# Designing a nanobody against a Sphingomonas nucleotidyltransferase family protein

Target, a nucleotidyltransferase family protein from Sphingomonas: MRVAVVLAAGRSRRFGRQNKLLARIGALSLIERTLAIARAAPVARVIVVTGHGRAAVTRAARGPRTTIVRARDHAEGMGASLRAALRALRPCERQMLLFLGDMPAVPPGMAGRLARALRAGDAGVRPAYRGRPGHPVLLRLPPPMVPKGDAGPGRGLAMRTVAGPRGCVQDIDTRQMLIRLAPKQSIVR

Starting nanobody binder, numbered sequentially along its chain: QVQLVESGGGMVQPGGSLRLSCAASGFIVDIYYMSWVRRAPGKGPEWVSYIYPESGTADYADSVKGRFTISRDNAKNTLYLQMNSLKPEDTALYYCARIAILPGLEPVMLWGQGTQVTVSS

The predicted pose of the binder on its target:
């Protein structure tokens, strides 16, 4: 069973004092746009990982088939967010489709392409744009073993890439980037 | 420094029992996805069992279900594998593993050196 995970605990230092995930592109905030993409993915449910004290993001994230969890560490680093997501998974939920909350330009069909591209023996699949690894990331849990010659189990996991458009590597880091993505921009293309 | 050290392997007759230990240092086992993996002679690695962070929910490969039990002692920061009703096909090098996802969203597994289990008459 596959579950979408949306990481929404990050800080937005280059965005000023406001939480960038609540900034709007047209009628919807960044987090609302990312959640629409995640909810349309071929997944059983969505887990949203929030930072401590983020009531407004939590409120914006409510919706069908959605569970909201908080990162438990005082620091809201990526590692704390990923651990919170792993704790929230059920044993039958062996595939995790990982989204970043600040990537509203991920194509809606990308998740389906990743799901179809995953093969036996792959630890995961992600898009790449001009050699840059992108999002969302599909991960198998527990990951299959990847032999590394005759010395014990390998350390690396087999990650495959598929071609993906620029939206798979385009996060929103500044207000100038937000302005460029305003309505009638190519964000939906 | 992050380390996993397996111990408790040895030679045992079919039907016997062993308890493997995995001492962890540099991290807390309770907050990670932990597992046991084995590699039989001439074969690739095989998942044996895994335990979920915090809840301690466990799952097992079909080949060991009902015979093996994974557990952890958070006070000792140690993972265990109790192996009962051992069979010759359980002969393998057994590894303890931690699954982590690094900040770059890359899943990695940390392994120990392994401990040998030999089941023979």

All structures and binding effects described here come from computation rather than experiment.

## CDR2 and CDR3 side chains facing the target

The first variant carries Y52→L in the binder's CDR2 and scores far above the starting design. The starting nanobody cannot be placed reliably on the target, whereas the variant settles with L52 against target L89. Leucine is smaller than tyrosine and has no hydroxyl, so it plausibly fits this nonpolar neighbour better, although there are no old contacts to compare. This variant becomes the parent, the best design so far and the one on which new swaps are made.

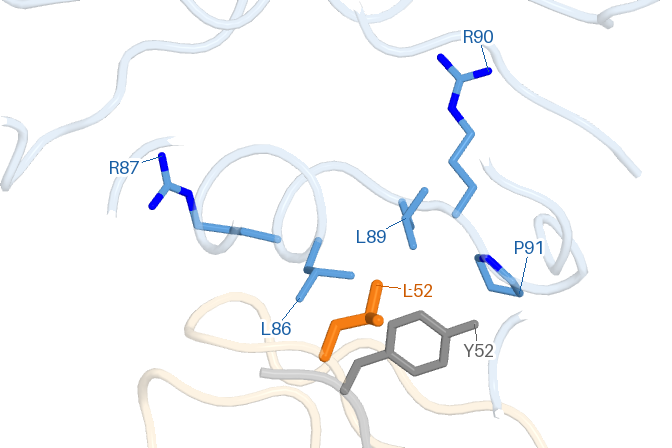
Y52→L is shown with the old side chain in gray, the new one in orange, and target L86, R87, L89, R90 and P91 in blue. Throughout, dashed lines are the polar contacts of just the one model drawn; the text follows the consensus of the predictions, so the two can differ.

With E106→S in CDR3, computed binding is essentially unchanged. In the parent, E106 forms a salt bridge with target R126, while serine only grazes target M159. Binder P103 also loses contact with target M78. The salt bridge appears dispensable, perhaps because pairing two charges gains little more than it costs to strip away their water. The parent is kept.

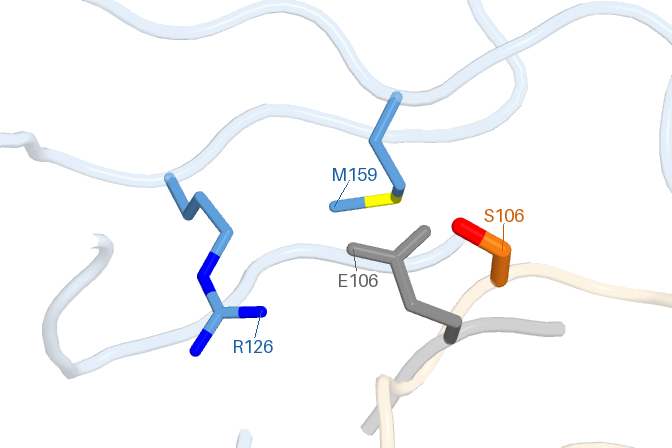
E106→S is shown with target R126 and M159.

The CDR2 swap A58→F scores about level with the parent. Alanine makes only glancing contact with target P91, and the much larger phenylalanine does no more. Added hydrophobic bulk generally helps only when it has a surface to bury itself against, and this ring seems to find none. A58 stays.

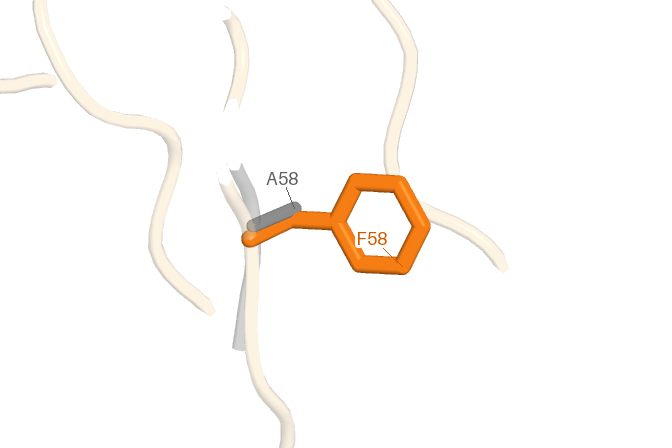
A58→F is shown with no target residue near enough to be drawn.

Next door, D59→I is predicted to impair binding severely. D59 both rests against target P91 and forms a salt bridge with target R94, and isoleucine preserves only the P91 contact. Binder Y33, W47 and L52 also lose their respective contacts with target L141, R94 and L89, though binder L105 gains one with target M78. The charge pair probably helps hold this side of the nanobody in place. The swap is dropped.

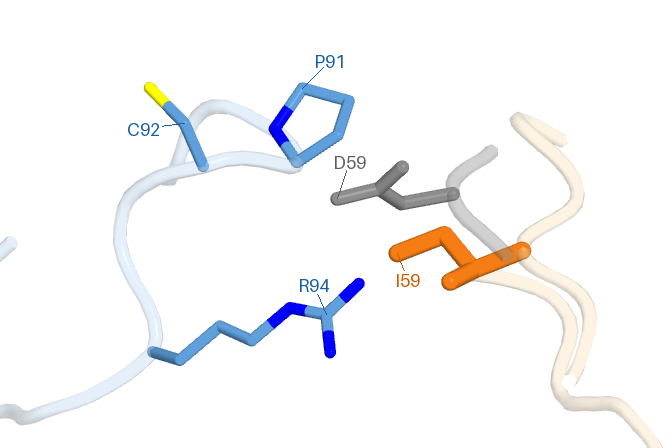
D59→I is shown with target P91, C92 and R94.

For E54→L, also in CDR2, the predicted effect is strongly negative. Glutamate forms salt bridges with target R72 and R87. Leucine still lies against R87 but cannot balance the charge of either arginine, and binder Y33 parts from target L141. This basic patch seems to need a carboxylate more than it needs nonpolar contact, and the parent retains E54.

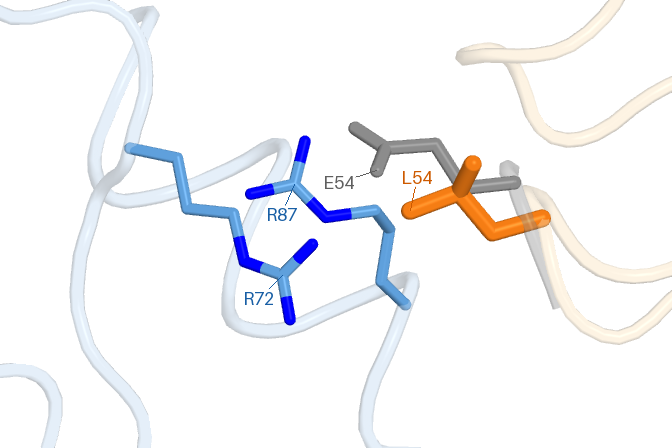
E54→L is shown with target R72 and R87.

## Loop positions near target L86, L157 and M159

V108→E in CDR3 sends computed binding down sharply. Valine only brushes target L157, and glutamate finds no stable partner. The nanobody shifts on the target, separating binder Y33 from target L141 and P142, and binder W47 from target R94. A charge may be poorly tolerated in these nonpolar surroundings, so a light contact need not mean that a position is free to vary. V108 remains.

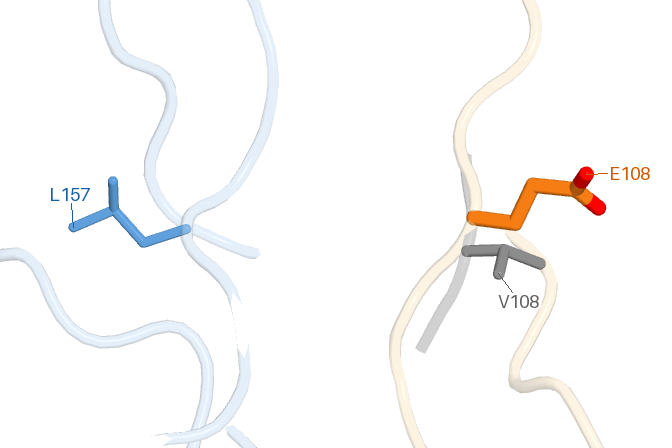
V108→E is shown with target L157.

The CDR2 variant P53→V scores far below the parent. Proline sits against target L86, whereas valine makes no lasting contact and the binder changes position. Binder D30 gains a salt bridge with target R83, and binder Y32 and W47 reach target L86 and M145. In exchange, binder I31 and Y33 leave target R83 and L86, and binder R39 loses its hydrogen bond to the backbone of target G149. Proline restricts the backbone and may thereby shape CDR2 to suit the target helix. It is retained.

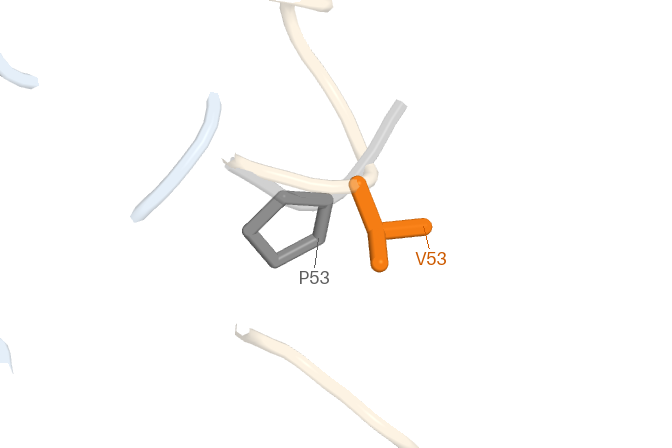
P53→V is shown with the old binder laid onto the new pose and no target residue close enough to be drawn.

Back in CDR3, E106→L is predicted to weaken binding greatly. Leucine trades the salt bridge with target R126 for contact with target M159. Elsewhere, binder I101 leaves target L86 and L139, and the hydrogen bond from binder R39 to target G149 disappears. Serine gives up the same salt bridge without a penalty, so the likelier cause is that leucine's greasy bulk disturbs the seating of CDR3. The parent keeps E106.

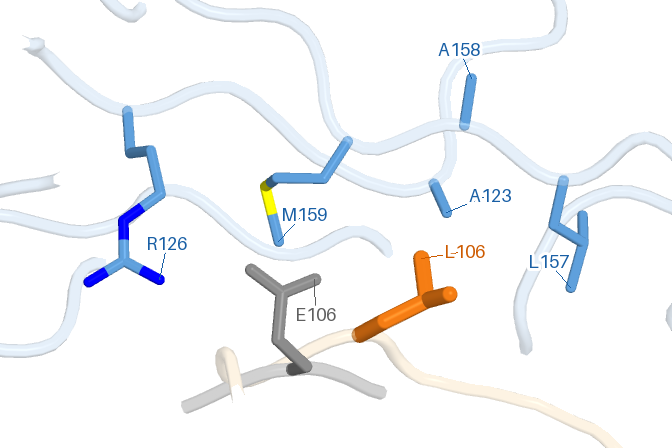
E106→L is shown with target A123, R126, L157, A158 and M159.

## CDR2 along the target stretch from L86 to R94

Y50→F in CDR2 is predicted to improve binding. Tyrosine touches target P142, and phenylalanine keeps that contact while also reaching target P91 and R94, although binder Y95 loses contact with target G152. The two side chains differ only by a hydroxyl, whose removal probably lets the ring nestle closer to the prolines and the arginine's aliphatic stem. This variant, carrying both F50 and L52, becomes the parent.

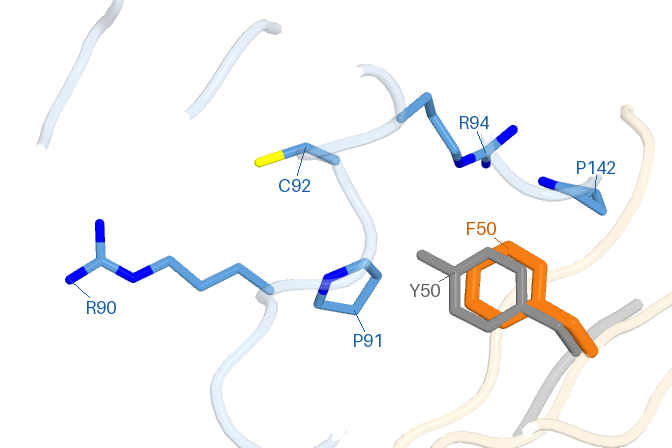
Y50→F is shown with target R90, P91, C92, R94 and P142.

On this parent, P53→E has a strongly negative predicted effect. Proline lies against target L86 and R87, but with glutamate no dependable bound arrangement emerges, so there are no new contacts to interpret. A looser backbone and a charge beside target L86 are both possible causes. The swap is discarded.

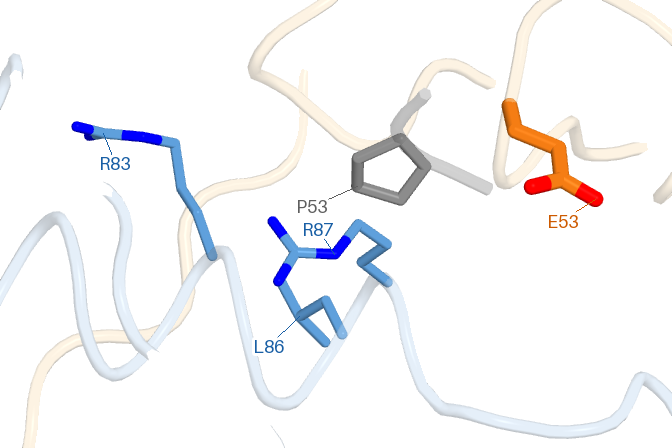
P53→E is shown with the variant laid onto the parent's pose, beside target R83, L86 and R87.

An aromatic at the same position, P53→Y, scores far below the parent as well. Tyrosine holds none of proline's contacts, and the nanobody moves. Binder E54 and I99 gain contacts with target R83 and M145, while binder Y33, P45 and W47 lose theirs with target L86, M145 and P142. Branched, charged and aromatic replacements all fall short, which suggests that proline's compact, rigid ring is what matters. P53 stays.

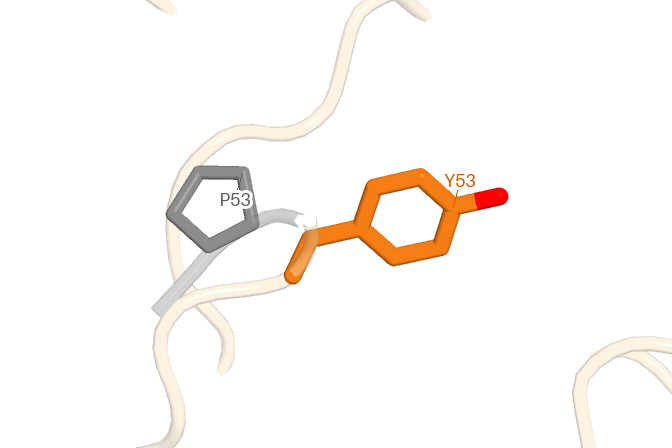
P53→Y is shown with the old binder laid onto the new pose and no target residue within drawing distance.

With F50→M, computed binding goes down steeply. Where phenylalanine spans target P91, R94 and P142, methionine merely skims P91. The binder shifts, and its I31, Y33 and P45 lose contact with target R83, L86 and P147, respectively. Hydrophobicity alone seems insufficient here: a flat, rigid ring probably fills the space better than a flexible chain can. F50 is kept.

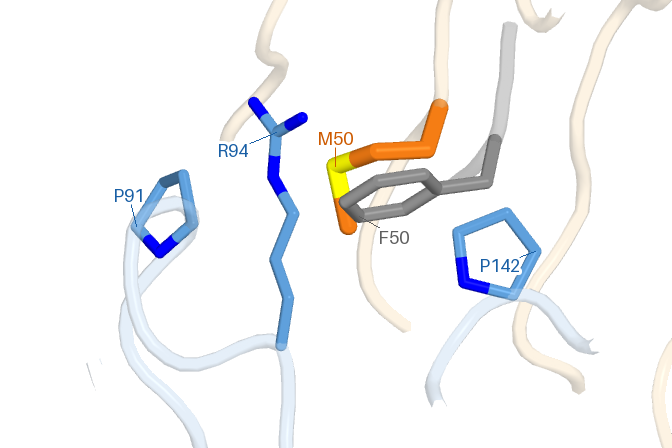
F50→M is shown with target P91, R94 and P142.

## Hydrophobic contacts on the target's strands, loops and helix

The CDR3 variant P107→L scores above the parent. Proline contacts target L139, L157 and M159. Leucine keeps L139 and L157, exchanges M159 for target A123, and forms a main-chain hydrogen bond with the backbone of L157, while binder P45 loses contact with target P147. Unlike proline, leucine has a backbone NH to donate, so the gain may reflect backbone pairing as well as side-chain fit. L107 is carried into the new parent.

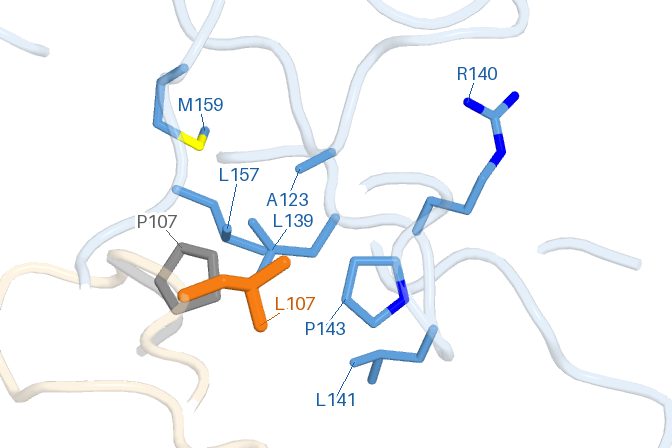
P107→L is shown with target A123, L139, R140, L141, P143, L157 and M159.

Nearby, L105→R leaves predicted binding about where it was. Leucine sits among target L82, L98 and V137. In a shifted arrangement, arginine instead touches target L100 and forms salt bridges with target D102 and D171, but approaches the like charge of target K20. Binder Y32 gains contact and a hydrogen bond with target R83, binder Y33 trades target L141 for L89, and binder I101 leaves target L86 and L139. The polar gains and hydrophobic losses appear to cancel, and the parent keeps L105.

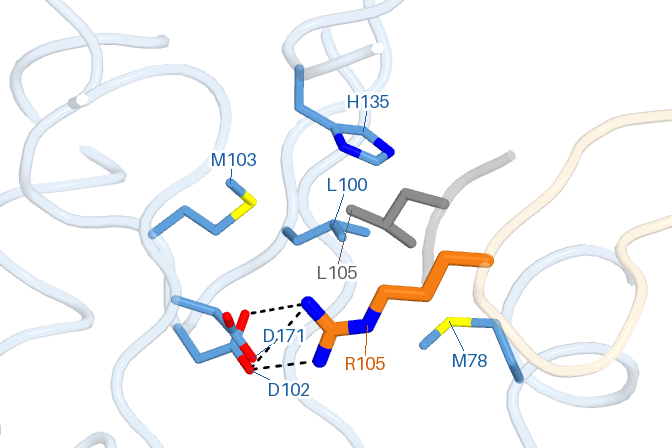
L105→R is shown with the old binder laid onto the new pose, among target M78, L100, D102, M103, H135 and D171.

In CDR2, P53→V, now made alongside F50 and L107, scores below the parent, a smaller setback than the same swap caused earlier. Proline touches target L86, whereas valine this time touches both L86 and R87, and binder L52 gains contacts with target R90 and P91. These added contacts do not explain the decline, though the loss of proline's backbone constraint might. The parent stands.

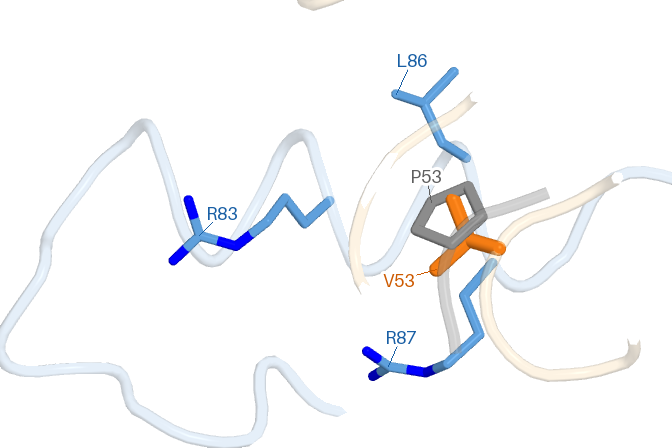
P53→V is shown with target R83, L86 and R87.

## The whole interface

The best design of the series combines Y50→F + Y52→L + P107→L. It scores far above the start, and its interface is predicted with confidence.

Its sequence is: QVQLVESGGGMVQPGGSLRLSCAASGFIVDIYYMSWVRRAPGKGPEWVSFILPESGTADYADSVKGRFTISRDNAKNTLYLQMNSLKPEDTALYYCARIAILPGLELVMLWGQGTQVTVSS

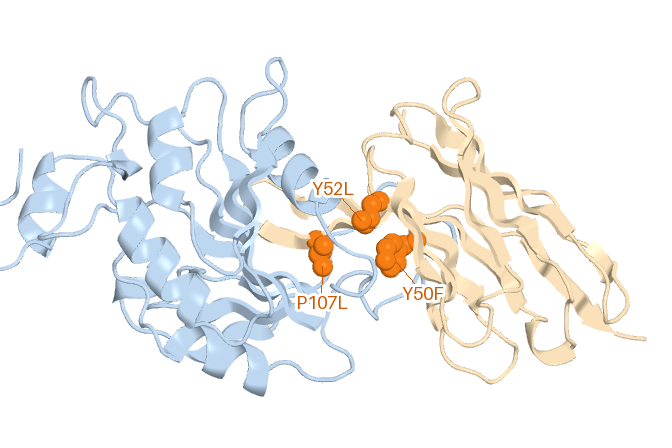
The whole complex is shown with the target in pale blue, the binder in pale orange and the side chains that differ from the start as orange spheres.

The predictions favor a broad nonpolar interface supported by well-placed acidic residues. In the binder's CDR2, they prefer an aromatic ring without a hydroxyl at position 50, leucine at 52 against target L89, and proline at 53 against target L86. Binder E54 and D59 supply negative charge, the first for target R72 and R87 and the second for target R94.

In CDR3, binder I101, L105 and L107 cover a hydrophobic surface that includes target L82, L98, V137 and L139, although arginine at 105 offers an alternative that scores similarly. The backbones of binder L107 and M109 pair with those of target L157 and R155, and the small, nonpolar binder V108 lies against target G154 and R155. Binder I31 and Y33 in CDR1, together with framework V37, P45, W47 and W111, extend the modelled interface, but no swap tests them.

The predictions argue against making binder E54 or D59 hydrophobic, replacing P53, exchanging the ring at 50 for methionine, or placing glutamate at 108 or leucine at 106. Extra bulk at 58 and the salt bridge at 106 count for little. What they favor for this target is a binder that keeps CDR2 rigid and matched to the arginines it faces, while CDR3 lays nonpolar side chains and an available backbone along the neighbouring surface.